Student: The target is an NYN domain-containing protein from an unclassified Okeania, possibly just one domain of it: MKSKVFSISLYWDYQNVRINNSFNPYFARYVQTFANLHGSLSSQRVYSNWREENQSNEQRLYELGFDCIDIPTTEKQSVDRKLIADCERELYSIPSTDILILITGDGDYKNLVRQWQAKGKKVIIFAHSKRANQKLLSVADEYYFVDKKLPELLEVKTRLIQMA

The starting design is an 88-residue minibinder: SKEIRKIKALLKELYALLEKLIKKLEKELAEAEKGGSEEDKIEIKHNKQEIKQVKETMAIAKELARKGKGNIKTLKENIQIVKKLNAQ

Modelled complex:
Amino acid sequence: MKSKVFSISLYWDYQNVRINNSFNPYFARYVQTFANLHGSLSSQRVYSNWREENQSNEQRLYELGFDCIDIPTTEKQSVDRKLIADCERELYSIPSTDILILITGDGDYKNLVRQWQAKGKKVIIFAHSKRANQKLLSVADEYYFVDKKLPELLEVKTRLIQMA
Amino acid sequence: SKEIRKIKALLKELYALLEKLIKKLEKELAEAEKGGSEEDKIEIKHNKQEIKQVKETMAIAKELARKGKGNIKTLKENIQIVKKLNAQ
Repeated sequence: MKSKVFSISLYWDYQNVRINNSFNPYFARYVQTFANLHGSLSSQRVYSNWREENQSNEQRLYELGFDCIDIPTTEKQSVDRKLIADCERELYSIPSTDILILITGDGDYKNLVRQWQAKGKKVIIFAHSKRANQKLLSVADEYYFVDKKLPELLEVKTRLIQMA
Repeated sequence: SKEIRKIKALLKELYALLEKLIKKLEKELAEAEKGGSEEDKIEIKHNKQEIKQVKETMAIAKELARKGKGNIKTLKENIQIVKKLNAQ
């Protein structure tokens, strides 16, 4: 049987899930490794008002190959709206993406998750355990907490699989 | 060979650290199971996912050790990650 390589797109709401000292400082690399376990990471976008973020974190994300999407406004939900619009546009693109990774715990993304699932796509959520909306988690195909051990455990497992 | 023996030693060390981590996670699961809230139920499910992943990782490490397959640099890095997880 010939295996299919799944196409994976990653969208990160940085204002919801920020790199900081209370998370694993290498989380961005861990999520990339996780995506490569599930297929081919073809798109990786991270959204924020980057002028208001720590510049070294933006630089690090850029060096890791993330597309840092700048939303230069303080208007509420502007980051959410841009991310959702881009992600909805991708859902109808050709060739289509097989797996969506969303890095957010915001309940406003629930409808987006359902839209992708209605098209037969798998949706995986990474969120902060203490701020994650329970309804969002309940509809996701898989979810993982960025402030718990699971992302680092998955990286260890992935590296061992690649040795096999 | 000398390289294969070193790879097997590193995998044995990694396996032992993963065993220690399982015991720690099982203790955490038992504590979470004492609660009855919806937040406790989410934590229980997540802790079970962690335990499942450690068990699967241990099985892979055991098979790699039997075959003498691995990368010394990557295994050393994995060992440091699991040591960090045990310290949390």

Where do they meet?

Tutor: The binder's three helices lie against the target's helical stretch from K149 to M163 and the neighbouring strand, Y143 to F145. The site mixes hydrophobic side chains, such as L150, L153 and L160, with charged ones, such as E152, K157 and R159. Residues numbered above 88 always belong to the target, and all changes are in the binder. Every structure and outcome here is a computed prediction, untested by experiment.

Student: Call the best design so far the parent. Would you expect H46N/A61V to destabilise the complex?

Tutor: No, the complex is likely stabilised, and this candidate becomes the parent. In helix 2, the smaller N46 keeps histidine's contacts with target F145 and K148 but gives up L150. V61 rests against L160, which alanine only grazed, and binder E38 now meets Q134. Either change could be responsible.

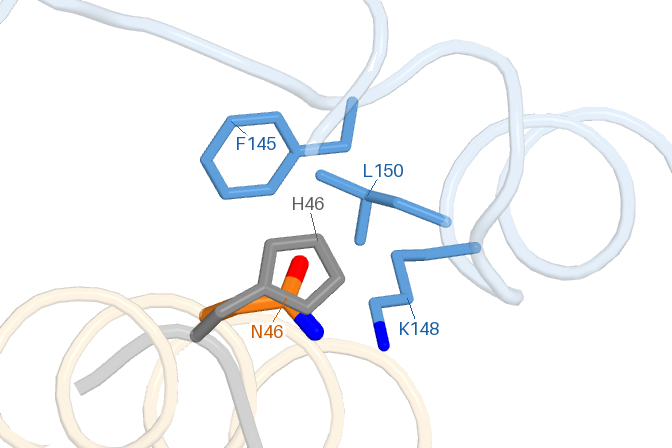
H46N beside target F145, K148 and L150, with the old side chain gray, the new one orange and target residues blue. Each close-up shows one of several predicted models, with close polar atoms joined by dashes; only those that persist from model to model count as bonds in the text.

Student: Does E43R/G70A weaken the interaction?

Tutor: Yes, it is predicted to, so the parent stays. Binder E43 forms a salt bridge with target K148, whereas R43 finds no lasting partner, plausibly because both are positive. Loop position 70 only brushes M163 either way, and the contacts of binder E38 and V61 disappear.

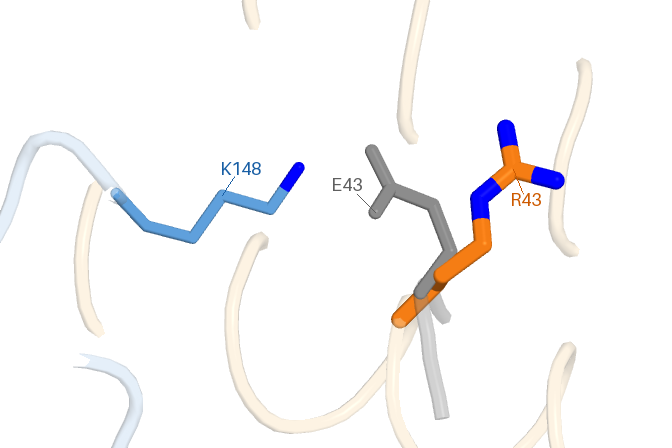
E43R beside target K148.

Student: Does E50D/L64F compromise recognition of the target?

Tutor: Yes, predicted recognition suffers, and neither change is kept. Binder E50, in helix 2, hydrogen-bonds to the backbone of target K149 and lies against K149, L150 and L153. Aspartate, one carbon shorter, retains only L153. F64 touches the same residues as leucine, so lost reach at 50 seems the likelier cause.

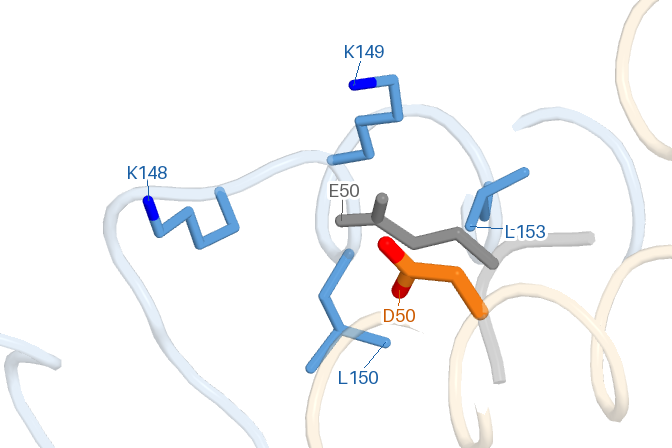
E50D with target K148, K149, L150 and L153.

Student: Could E38I/K45Q cost the binder some of its grip?

Tutor: No, the modelled grip tightens, and both helix 2 changes carry forward. I38 meets target Q134 as glutamate did. Q45 stays against Y143 and adds a hydrogen bond to its backbone. An amide may suit that strand better than lysine, though its effect isn't isolated.

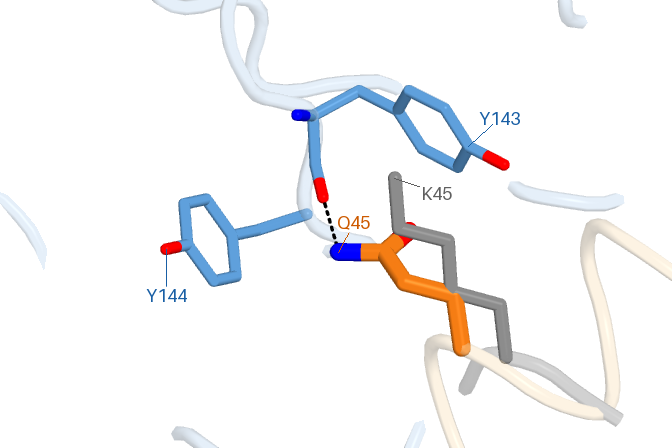
K45Q beside target Y143 and Y144.

Student: Would you expect I42M/N78M to destabilise the complex?

Tutor: No, stability likely stays about the same, and the parent is retained. M42 keeps target F145 but trades Y143 for Q134 and L137. In helix 3, M78 touches V156 and R159 just as asparagine does.

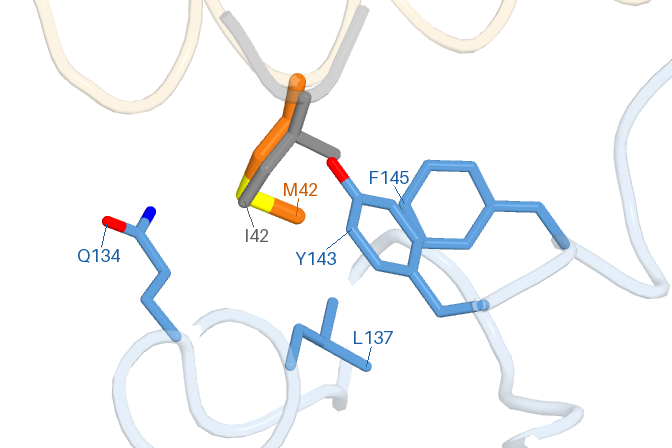
I42M with target Q134, L137, Y143 and F145.

Student: Does I44A/N47L/T74V/K84R weaken the interaction?

Tutor: No, the predicted interaction tightens, making this the parent. Positions 44 and 47 have no stable target contact before or after, and V74 keeps threonine's contacts with R159 and M163. R84 forms a salt bridge to target E152 that the parent's lysine lacked, and binder E43 regains its bridge to K148. No single change can take the credit.

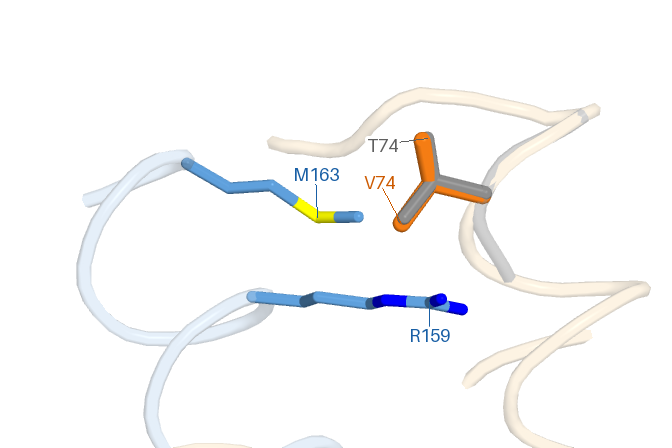
T74V beside target R159 and M163.

Student: Does Q45L/E50R compromise recognition?

Tutor: Yes, severely in the prediction, so both are dropped. L45 loses glutamine's hydrogen bonds and packing with target Y143. R50 loses the bond to the K149 backbone and only skims L153. Neither new side chain can accept a hydrogen bond, which may matter here.

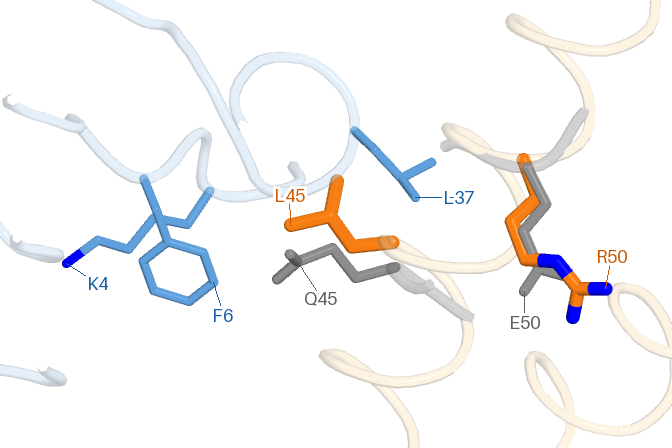
Q45L/E50R, with the parent overlaid on the candidate's pose and target K4, F6 and L37 drawn.

Student: Could I42L/E50Q cost the binder some grip?

Tutor: Yes, the computed grip loosens greatly, and the parent stands. L42 keeps isoleucine's partners and adds target L137. Q50 still touches K149 and L153 but loses L150 and the backbone hydrogen bond, while binder Q45 loses its own backbone bond. Glutamine is about glutamate's size, which suggests that the charged carboxylate matters too.

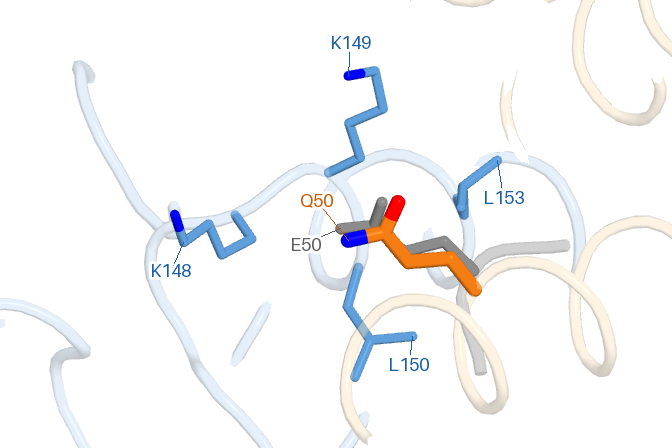
E50Q with target K148, K149, L150 and L153.

Student: Would you expect Q49H/L64M to destabilise the complex?

Tutor: No, it is likely stabilised, and this candidate becomes the parent. H49 keeps glutamine's contacts with target Y144 and L150, and M64 keeps L160 and M163 while releasing A164. Binder N71 gains M163, but Q45 loses its bond to the Y143 backbone. These exchanges don't clearly explain the gain.

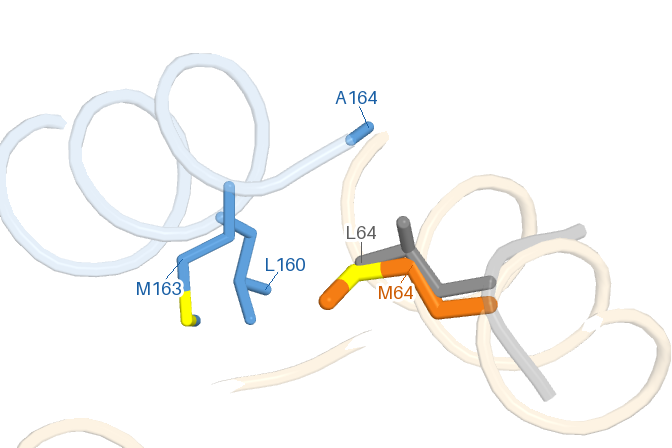
L64M beside target L160, M163 and A164.

Student: Does Q45I/V82F weaken the interaction?

Tutor: Yes, the modelled interaction weakens, so neither is kept. I45 still touches target Y143 but cannot hydrogen-bond through its side chain. F82 reaches L153 and V156, where valine only grazed V156, yet binder L14, L21 and L25 lose their target contacts. Perhaps the bulky ring displaces helix 1.

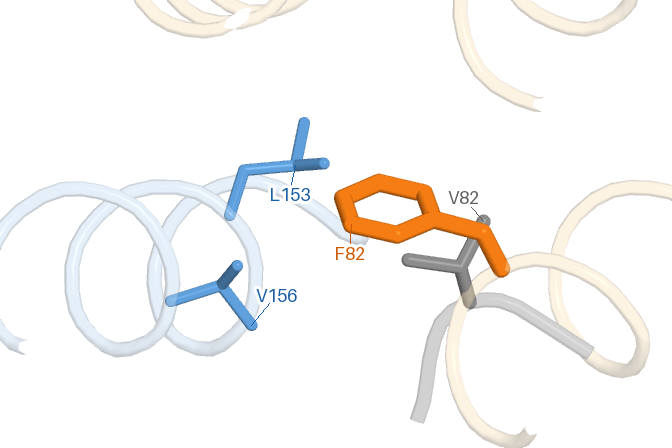
V82F beside target L153 and V156.

Student: Does H49L/I81M compromise recognition?

Tutor: Yes, recognition is predicted to decline, and the parent stays. L49 retains target Y144 and L150, while M81, in helix 3, adds target Y26 and E155 to isoleucine's E152 and V156. The contacts leave this decline unexplained.

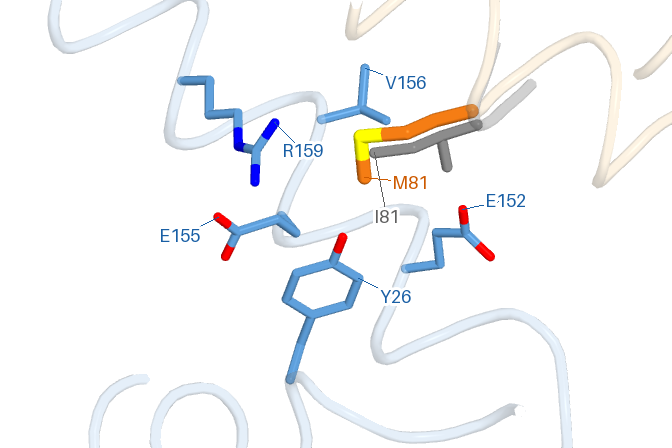
I81M with target Y26, E152, E155, V156 and R159.

Student: Could N71W/Q88W cost the binder some grip?

Tutor: No, the expected grip stays much as before, and these loop changes are not adopted. W71 meets target M163 as asparagine does. W88 lies against D147, K148 and K149, where glutamine hardly reached K149 and E152. Packing at a possibly mobile chain end may be worth little.

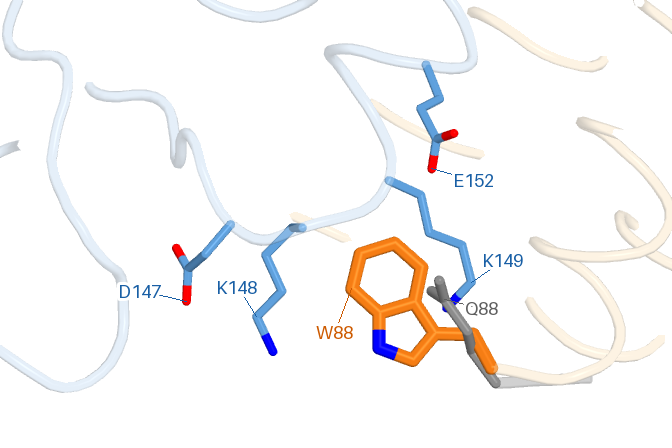
Q88W with target D147, K148, K149 and E152.

Student: Would you expect E50I/G70F/N78I/L85E to destabilise the complex?

Tutor: Yes, it is likely much less stable, so the parent remains. I50 keeps only target L153, losing the backbone bond. F70 grazes M163 like glycine, and I78 adds L160. E85 gains a salt bridge and a hydrogen bond with K149, but gives up L153 and puts negative charge near E152. Positions 50 and 85 are both suspects.

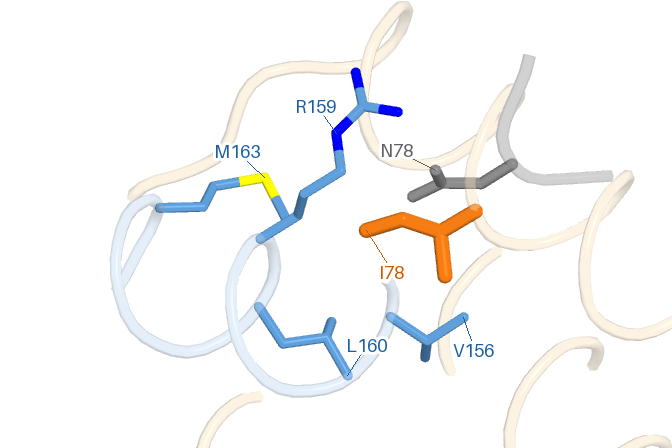
N78I with target V156, R159, L160 and M163.

Student: Does E50Y/E56K weaken the interaction?

Tutor: Yes, the predicted weakening is large, and the candidate is set aside. It cannot be placed reliably on the target, so its contacts are unknown. Tyrosine replaces the glutamate bonded to the K149 backbone, and lysine reverses the charge that paired with K157. Either could be disruptive.

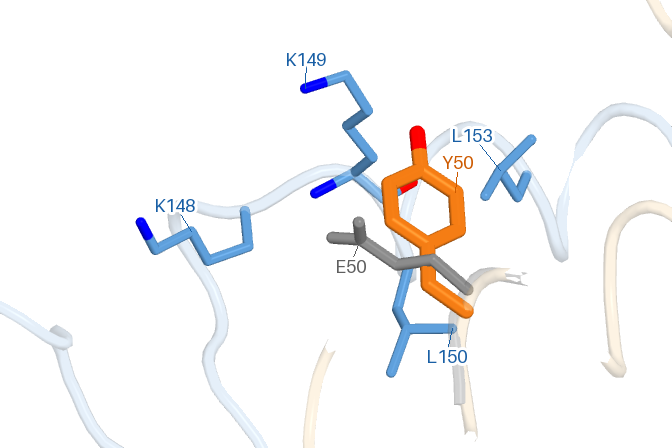
E50Y overlaid on the parent's pose, with target K148, K149, L150 and L153.

Student: Does E39D/N46H/H49Q/M64L compromise recognition?

Tutor: Yes, modelled recognition falls sharply, and nothing carries forward. The shorter D39 loses glutamate's hydrogen bond to target Q134. The other changes restore starting residues: H46 loses K148, Q49 scarcely reaches Y144 and L150, and L64 regains A164. Binder I42 also loses Y143, so the damage may be spread along helix 2.

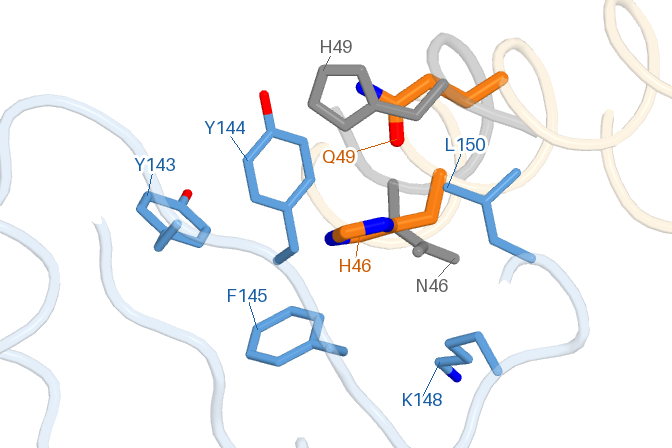
N46H/H49Q with target Y143, Y144, F145, K148 and L150.

Student: Could E3R/R84K cost the binder some grip?

Tutor: No, the predicted grip is essentially unchanged, and the parent is kept. Position 3, in helix 1, has no lasting target contact either way. K84 bridges to target E152 as arginine does, suggesting that either positive residue serves.

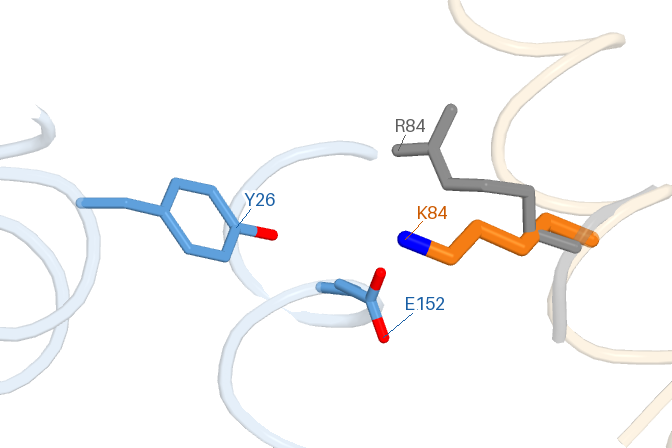
R84K beside target Y26 and E152.

Student: Would you expect I42F/V74M/L75W/N78W to destabilise the complex?

Tutor: Yes, it is likely destabilised substantially, so the parent stays. F42 adds target Q134 and L137, and W78 adds L160, but M74 loses R159 and W75 loses M163. Binder L14, L21 and N71 lose contacts too. The combined bulk may keep the helices from seating properly.

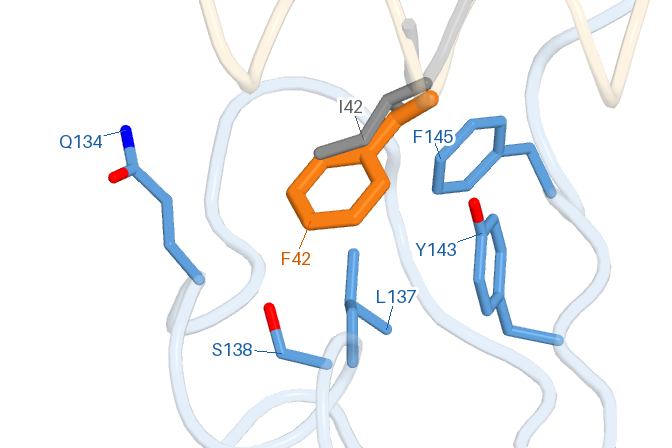
I42F with target Q134, L137, S138, Y143 and F145.

Student: Which design comes out best overall?

Tutor: The one carrying E38I/I44A/K45Q/H46N/N47L/Q49H/A61V/L64M/T74V/K84R. It is predicted to bind far better than the start, with a confidently modelled interface: SKEIRKIKALLKELYALLEKLIKKLEKELAEAEKGGSIEDKIEAQNLKHEIKQVKETMAIVKEMARKGKGNIKVLKENIQIVKRLNAQ

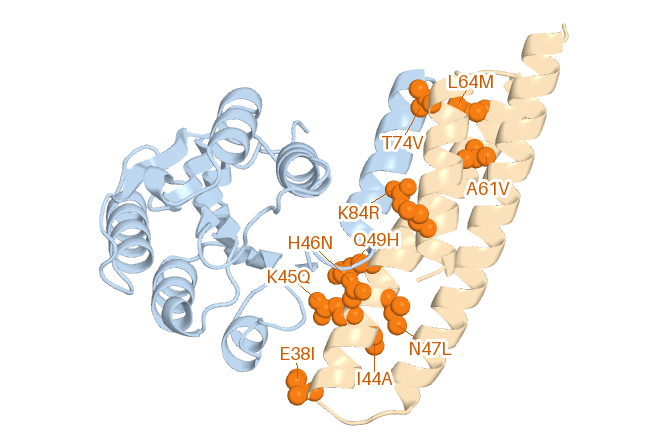
The whole final complex, with the target pale blue, the binder pale orange and side chains that differ from the start as orange spheres.

Student: So what does this target want from a binder?

Tutor: The predictions most consistently favor glutamate at binder position 50, bonded to the backbone of target K149. Every candidate replacing it fares worse, although each also carries other changes. Nearby, they favor hydrogen-bonding E39 and Q45 facing target Q134 and Y143, a medium-sized hydrophobic residue at 42 against F145, and N46 and H49 beside the strand.

Along the target's helix, the favored design sets hydrophobic V54, I60, M64, V74, L75, I81 and L85 against the surface formed by L153, V156, L160 and M163, supported by the leucines of helix 1. Complementary charges border the site: binder E43, E56 and E77 pair with target K148, K157 and R159, and arginine or lysine at 84 pairs with E152.

The predictions disfavor candidates that reverse the charge at 43 or 56, shorten the glutamate at 39 or 50, make 45 hydrophobic, or crowd helix 3 with aromatics. They favor preserving these polar pairings over simply touching more of the target.